# Refining a nanobody against an SCP2 domain protein

The target was an SCP2 domain-containing protein from an Acidimicrobiia bacterium, and the sequence used may be just one domain of it. The site spanned helices, strands and connecting loops, where hydrophobic side chains lay alongside charged ones.

Target sequence: MRDPQYRRGLVLEYLSDEWIQEADAALEASGLRAPDGERFAVEQRVGEVVFHMVFDSSGVSVRTGAASDPAVVFCQSWDTAVAIAQGEQSAEEAVLNGEITFEGDPMALLSHRRLLAHAEDVFADVRARTAWDT

Starting nanobody (VHH): QVQLQESGGGLVQAGGSLRLSCAASGSISSNSAMGWYRQAPGKEREFVAAIFSSGRTNYADSVKGRFTISRDNAKNTVYLQMNSLKPEDTAVYYCAVAEGRFFPTIYWGQGTQVTVSS

The predicted pose of the binder on its target:
Amino acid sequence: MRDPQYRRGLVLEYLSDEWIQEADAALEASGLRAPDGERFAVEQRVGEVVFHMVFDSSGVSVRTGAASDPAVVFCQSWDTAVAIAQGEQSAEEAVLNGEITFEGDPMALLSHRRLLAHAEDVFADVRARTAWDT
Amino acid sequence: QVQLQESGGGLVQAGGSLRLSCAASGSISSNSAMGWYRQAPGKEREFVAAIFSSGRTNYADSVKGRFTISRDNAKNTVYLQMNSLKPEDTAVYYCAVAEGRFFPTIYWGQGTQVTVSS
């Protein structure tokens, strides 16, 4: 077991533990939450990184690791995820090309589209403080 | 809310042609990608073709040279021209629209049956 070997003081490496903690703090500060009685989780697998988000009436969180009961799991390579995050490829294109694959049914997210769009806006703010290793 | 309506499926002899259409009603993003998937009995749903807002297209290897995807943005409609059909193309064909920057959402149509007889 190894602790983190390297940290950049003022910059956040994409999808590092620190990046995920900052995204979680930003989601908490946003006040976003699902309607009463609704709860769902979305899991992301980006190369070797696994993390998930939970949406419920108390708020939205992001944590490292797999979700226990995800509505959808998205899988993609690191290169695909970085290209999307940097605006070099669209997520819509990647999913229809099979560069993003999934377990479950992404259509299950339709009733939550506005909430997901707001969460995507929060992630855009965190990405503005992200280091891409070059 | 987006709804997708496919049409144009049916029964055709091998070597024949069909043209599928899918009209999207409601609001879709100008950056939306549109495409087609198919699912044969006992198999997983598989990618067939996509067309992006830029006009760029992509095709599964099994259909390259035989199928052509196009879109009419004024009508929010995507088309799949299927030529030189083979029995292996028999499947339910699903229209798909994808959008989302980090959490892709996929809108699926109800599907239209294509049956290619030998």
């Amino acid at each position: 077991m190894r602790d983190p070997q390297y940290r950049r003081g003022l910059v956040l490496e994409y999808l590092s533990d620190e990046w995920i903690q900052e995204a979680d703090a930003a989601l908490e500060a946003s006040g976003l939450r699902a309607p009463d009685g609704e709860r769902f989780a979305v899991e992301q697998r980006v190369g070797e990184v696994v993390f998930h988000m939970v949406f419920d009436s108390s708020g939205v969180s992001v944590r490292t690791g797999a979700a226990s009961d995800p509505a959808v799991v998205f899988c993609q390579s690191w290169d695909t995820a970085v290209a999307i995050a940097q605006g070099e490829q669209s997520a819509e294109e990647a999913v229809l090309n099979g560069e993003i694959t999934f377990e479950g049914d992404p259509m299950a997210l339709l009733s939550h589209r506005r909430l997901l769009a707001h969460a995507e806006d929060v992630f855009a703010d965190v990405r503005a403080r992200t280091a891409w290793d070059t | 809310q987006v709804q997708l309506q496919e049409s144009g499926g049916g029964l055709v002899q091998a070597g024949g042609s069909l043209r599928l259409s899918c009209a999207a009603s409601g609001s879709i993003s100008s950056n939306s990608a549109m495409g087609w998937y198919r699912q044969a009995p006992g198999k997983e749903r598989e990618f067939v073709a996509a067309i992006f807002s830029s006009g760029r297209t992509n095709y599964a290897d099994s259909v390259k040279g035989r199928f052509t995807i196009s879109r009419d943005n004024a009508k929010n409609t995507v088309y799949l021209q299927m030529n030189s059909l083979k029995p292996e193309d028999t499947a339910v064909y699903y229209c798909a629209v994808a959008e989302g920057r980090f959490f892709p959402t996929i809108y699926w149509g109800q599907g239209t049956q294509v049956t290619v007889s030998s």

Residues are numbered sequentially along each chain, not by an antibody scheme. At the start, the binder's CDR3 did much of the packing, with F103 against target V42, M53, L116 and E120, and P104 against target F74, V95 and I100. Residues from CDR1, CDR2 and the framework gathered around target E92, E93, L96 and N97.

All structures and binding changes here were computed, not measured. Each variant was built on and compared with the baseline, meaning the best design up to that point.

## 1. I106→M

In CDR3, I106 rested against target V95 and F102. With methionine there, the predicted grip on the target was tighter, and this variant became the baseline. M106 kept those partners and also reached target P106, probably thanks to its longer, flexible chain. Hydrogen bonds rearranged too: those to target A117 and Q44 disappeared, while the binder's G100 backbone paired with that of target A91 and E92, and its R101 backbone with A91.

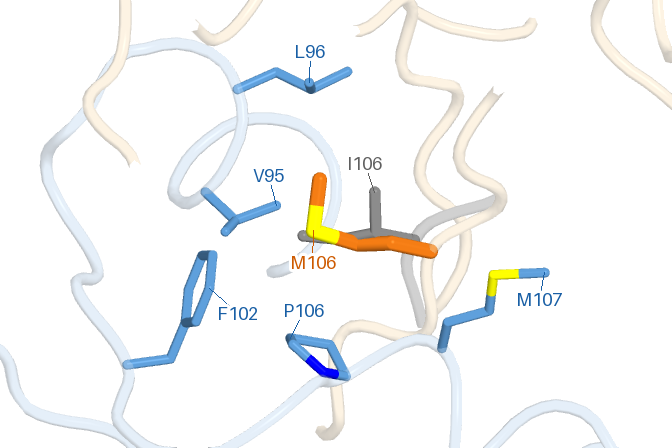
I106→M, with the old side chain in gray, the new in orange, and target V95, F102 and P106 among the residues in blue. Each close-up shows one of several predicted models, with close polar atoms joined by dashes; the description keeps to bonds found in a majority of the models.

## 2. P104→W

This substitution replaced a CDR3 proline lying against target F74, A91 and V95. It was predicted to make the binder less potent and was dropped. Tryptophan kept those neighbors and added target I100, so the extra packing did not explain the result. Proline's hold on the loop's shape may have been worth more.

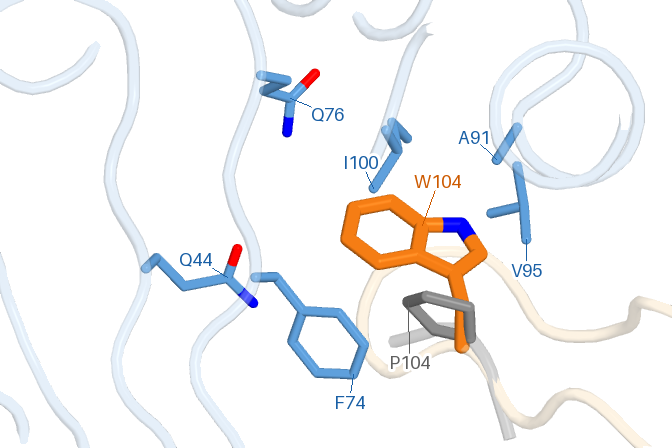
P104→W beside target F74, A91, V95 and I100.

## 3. F103→S

F103, in CDR3, nestled among target V42, M53, L116 and E120, with a backbone hydrogen bond to E120. The modelled interface with serine was far less stable, so phenylalanine stayed. No reliable pose emerged. A small polar side chain presumably left this largely hydrophobic patch uncovered.

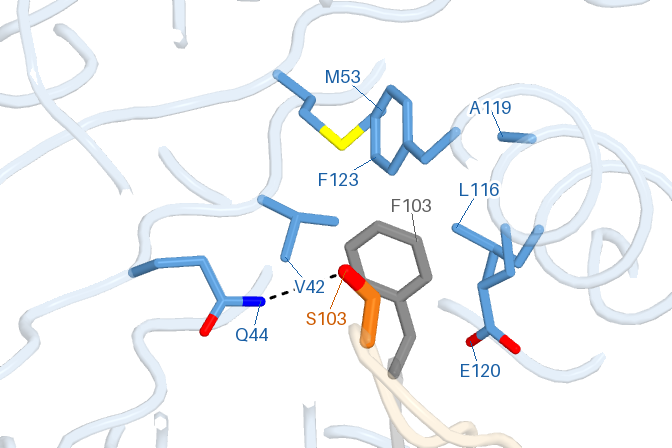
F103→S among target V42, M53, L116 and E120.

## 4. A98→Y

Near the start of CDR3, A98 touched target E92 and L96. The tyrosine variant's computed grip was far looser, and it was discarded. The binder could not be placed with confidence, perhaps because an aromatic ring was too bulky so close to the target helix.

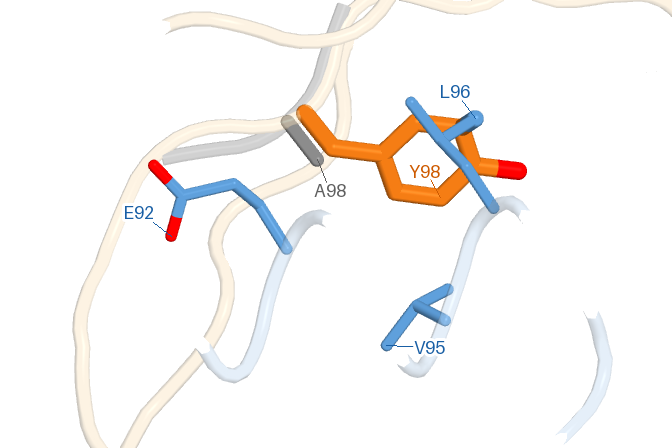
A98→Y next to target E92, V95 and L96.

## 5. G100→D

The backbone of CDR3's G100 hydrogen-bonded to target A91 and E92. Aspartate was predicted to render the binder much less potent, and the baseline stood. There was no dependable pose to inspect, but a carboxylate near target E92 and E120 would plausibly be both repelled and crowded.

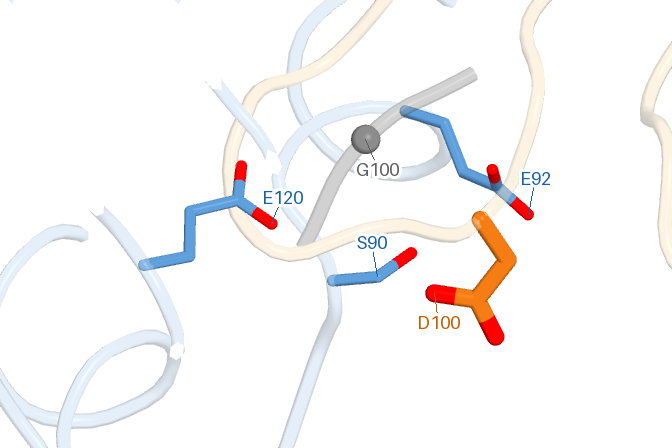
G100→D laid onto the earlier design's pose, with target S90, E92 and E120.

## 6. Y107→M

At the end of CDR3, Y107 leaned on target L110 and hydrogen-bonded to target R113. With methionine, the modelled interface was about as stable as before, and tyrosine was retained. The new side chain lost the hydrogen bond but touched the target's M107 as well as L110, suggesting that hydrophobic contact could compensate.

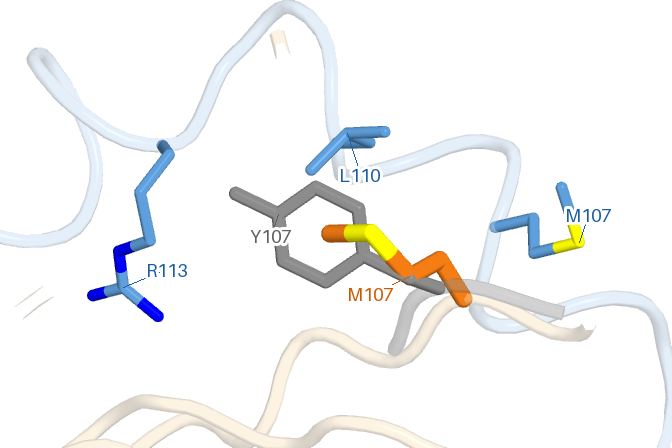
Y107→M with target M107, L110 and R113.

## 7. G100→A

This substitution added a methyl group to the CDR3 glycine whose backbone paired with target A91 and E92. The predicted grip tightened, making this the baseline, with M106 still in place. The pose shifted, and A100 packed against A91 and E92 instead of hydrogen-bonding to them. Framework Y37 moved its hydrogen bond from the backbone of target V95 to that of L96. A small neutral group apparently suited this alternative seating.

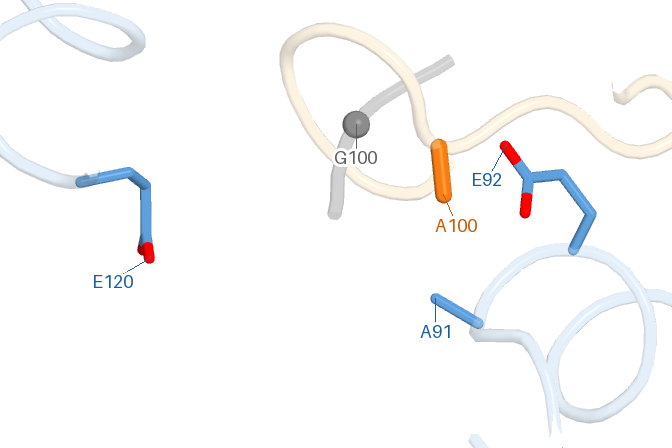
G100→A beside target A91, E92 and E120.

## 8. A98→P

CDR3's A98 now lay against target V95 and L96. Proline left the binder far less potent in the prediction and was not kept. The pose moved again, with P98 touching target E92 and L96, while A33 in CDR1 lost contact with those same residues. Proline's restricted backbone may have fitted poorly in this version of the loop, which carried A100.

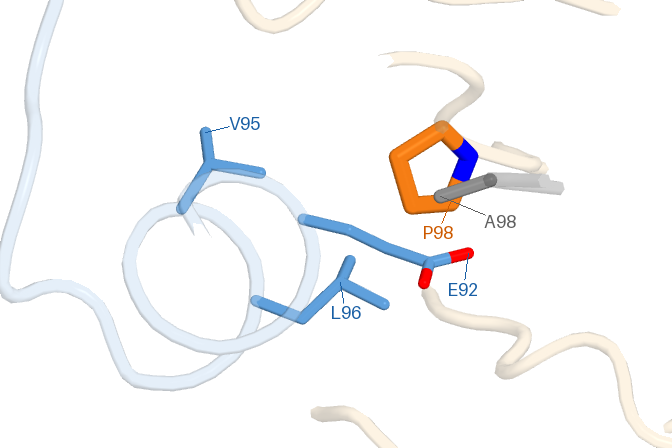
A98→P with target E92, V95 and L96, the old binder laid onto the new pose.

## 9. Y107→A

In this baseline, CDR3's Y107 rested on target M107. Trimming it to alanine made the computed interface far less stable, so the baseline held. No trustworthy pose was found. Since methionine had been tolerated earlier, the position probably needed hydrophobic bulk more than tyrosine specifically.

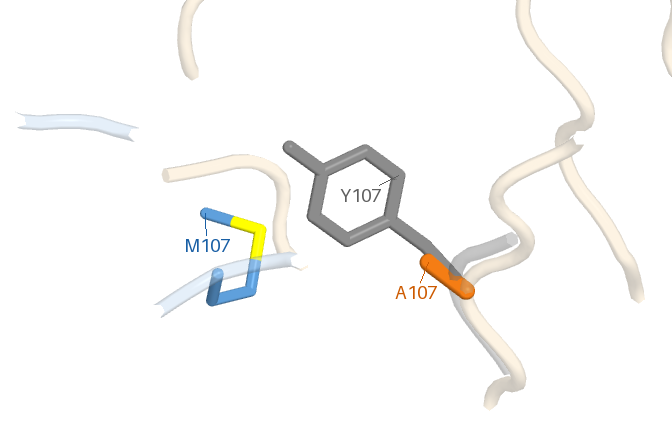
Y107→A laid onto the earlier design's pose, beside target M107.

## 10. F52→I

In CDR2, F52 covered target E93 and L96. The isoleucine variant's predicted grip was looser, and it was set aside. I52 still touched E93 but no longer L96, so the shorter, branched side chain likely gave up useful hydrophobic burial.

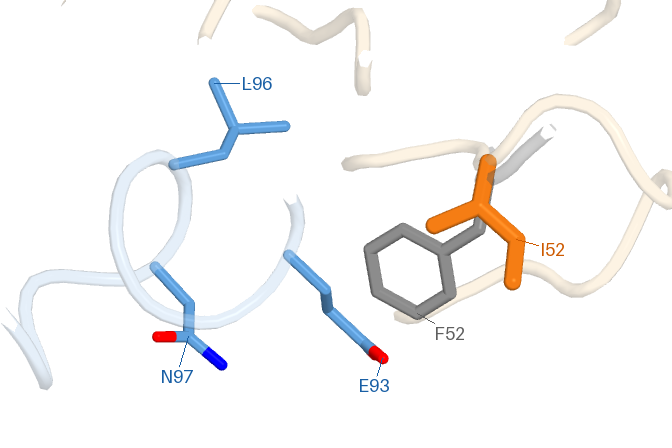
F52→I near target E93, L96 and N97.

## 11. A100→E

CDR3's A100 sat against target A91 and E92. Glutamate was predicted to make the binder far less potent, and alanine remained. The pose was uncertain, but the result echoed aspartate's and suggested that a larger, acidic group was unwelcome near target E92 and E120.

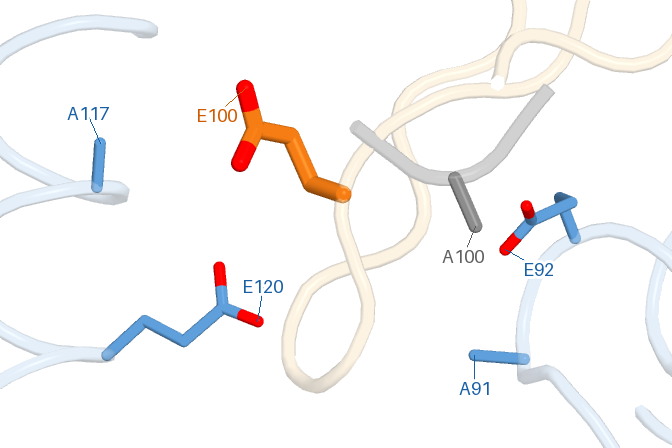
A100→E with target A91, E92, A117 and E120.

## 12. A98→P, A100→G and F102→W

Three CDR3 substitutions came together. Beforehand, A98 touched target V95 and L96, A100 touched target A91 and E92, and the binder's F102 touched target R113 and A117. The modelled interface became more stable, and all three entered the baseline.

In a shifted pose, P98 lay across target E92, V95 and L96, and G100 recovered its backbone hydrogen bonds to target A91 and E92. W102 reached target I84, A85, E120 and R127, while framework Y37 and E44 met target F102 and E103, respectively. No substitution could be credited alone from this variant. Given proline's earlier showing, glycine's flexibility or tryptophan's new packing may have helped the loop accommodate it.

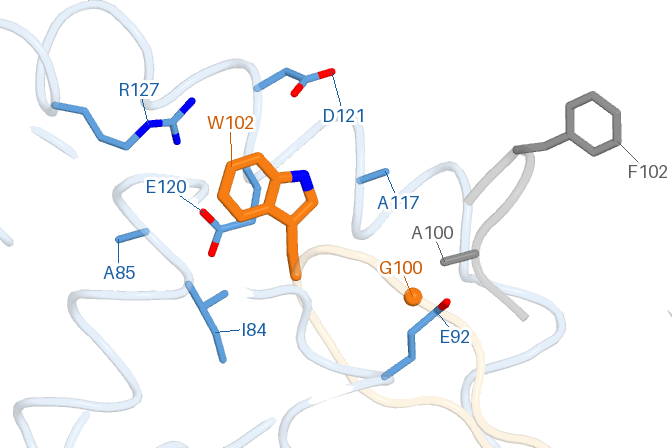
F102→W and A100→G with target I84, A85, E92, E120 and R127, the old binder laid onto the new pose.

## 13. F103→Y

CDR3's F103 now packed among target V42, F74, L116 and E120. The tyrosine variant's computed grip was tighter, and it became the baseline. The ring lost V42 but kept the other neighbors, and Y103 hydrogen-bonded to E120. Tyrosine probably suited a hydrophobic patch with an acidic edge, offering both an aromatic face and a hydrogen-bond donor.

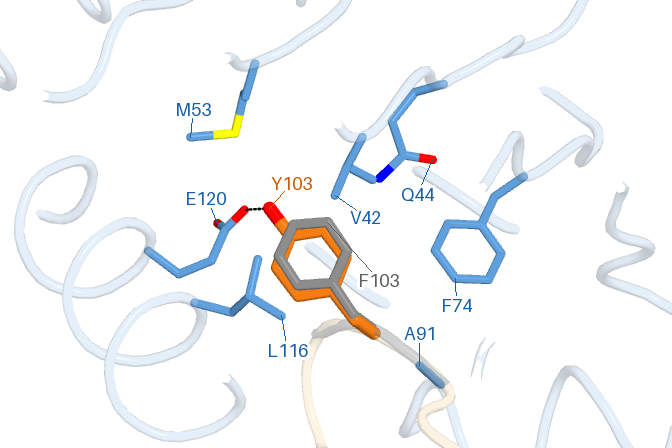
F103→Y among target V42, F74, L116 and E120.

## 14. P98→A

This substitution restored alanine where the CDR3 proline touched target E92, V95 and L96. Predicted potency fell sharply, so proline stayed. Alanine lost V95, although binder F52 gained contact with target E93 and binder R101 bonded to the backbone of target Q89. Proline thus mattered in this loop despite being costly in the earlier one. Its packing or rigidity seemed to help only with suitable neighbors.

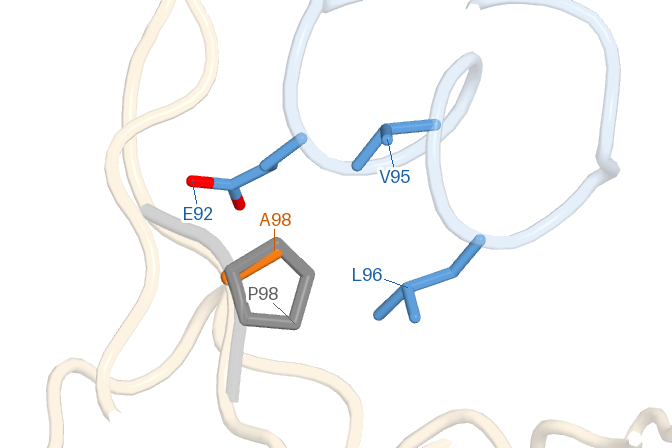
P98→A beside target E92, V95 and L96.

## 15. P98→Y, Y103→L and P104→N

Within CDR3, P98 contacted target E92, V95 and L96; Y103 met target F74, L116 and E120; and P104 lay on target F74, A91, V95 and I100. With all three replaced, the predicted interface was far less stable, and the variant was dropped. No convincing pose remained, and the effects could not be separated. Losing both prolines may have loosened the loop, and tyrosine at 98 had already fared badly alone.

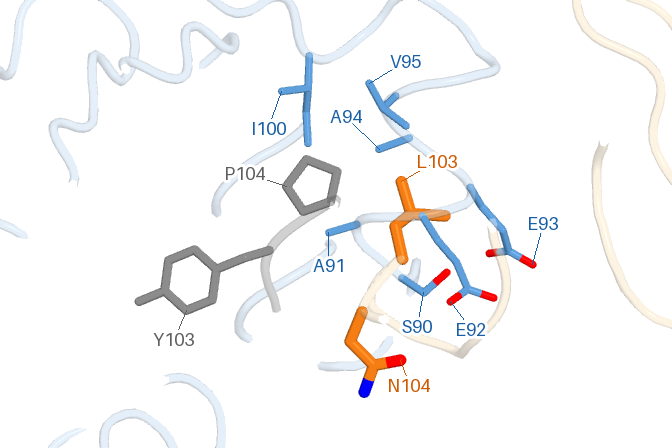
Y103→L and P104→N laid onto the earlier design's pose, with target A91, E92, V95 and I100.

## 16. G100→T, W102→R and Y103→E

In CDR3, G100 bonded to target A91 and E92, and W102 lay against target I84, A85, E120 and R127. Y103 touched target F74 and L116 and bonded to E120. The variant's modelled grip was far looser, leaving the baseline unchanged. It could not be positioned reliably. Exchanging aromatic rings for charges while crowding the glycine position plausibly disrupted the loop's fit, though no single substitution could be blamed.

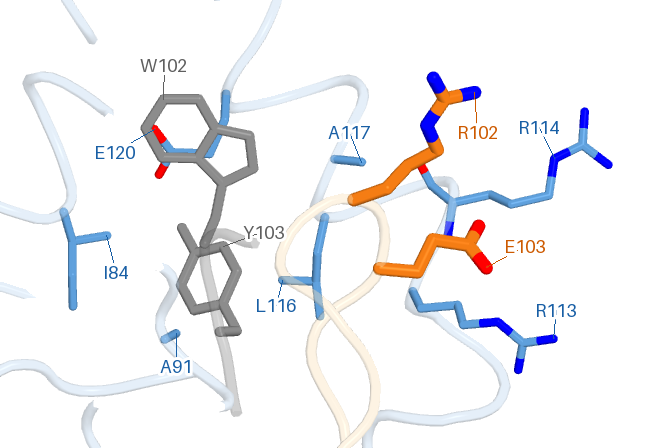
Y103→E and W102→R laid onto the earlier design's pose, with target I84, R113, L116 and E120.

## The best design and what the target favored

Variant 13 was the best overall, carrying A98→P, F102→W, F103→Y and I106→M relative to the start. It was predicted to bind far better than the starting nanobody, with a confidently modelled interface.

Final sequence: QVQLQESGGGLVQAGGSLRLSCAASGSISSNSAMGWYRQAPGKEREFVAAIFSSGRTNYADSVKGRFTISRDNAKNTVYLQMNSLKPEDTAVYYCAVPEGRWYPTMYWGQGTQVTVSS

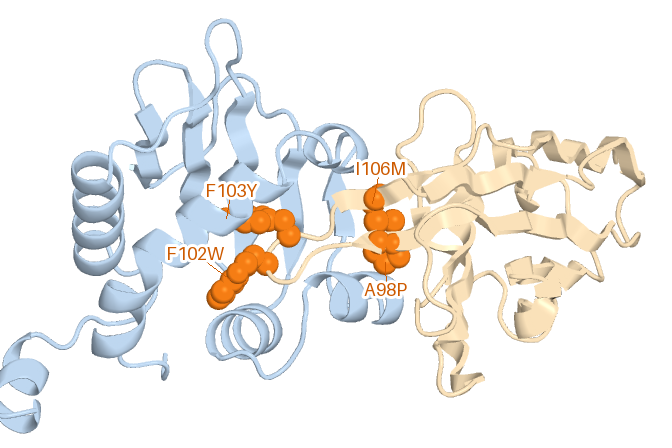
The final complex, with the target pale blue, the binder pale orange and the side chains that differ from the start as orange spheres.

The predictions favored an interface carried by CDR3 and supported by binder F47, A50 and F52 around target L96. Binder position 103 called for an aromatic ring, preferably tyrosine, which could also bond to target E120. Proline beat tryptophan at 104, methionine beat isoleucine at 106, and phenylalanine beat isoleucine at 52. Position 107 needed a sizeable, largely hydrophobic side chain, either tyrosine or methionine.

Binder positions 98, 100 and 102 were best chosen together. The favored set was P98 against the target helix, G100 pairing backbones with target A91 and E92, and W102 reaching target I84 and A85. Alanine at 100 also did well when binder A98 and F102 accompanied it. The predictions argued against acidic residues at 100, a bulky ring at 98, small side chains at 103 or 107, and assuming that a substitution would behave the same once its neighbors had changed.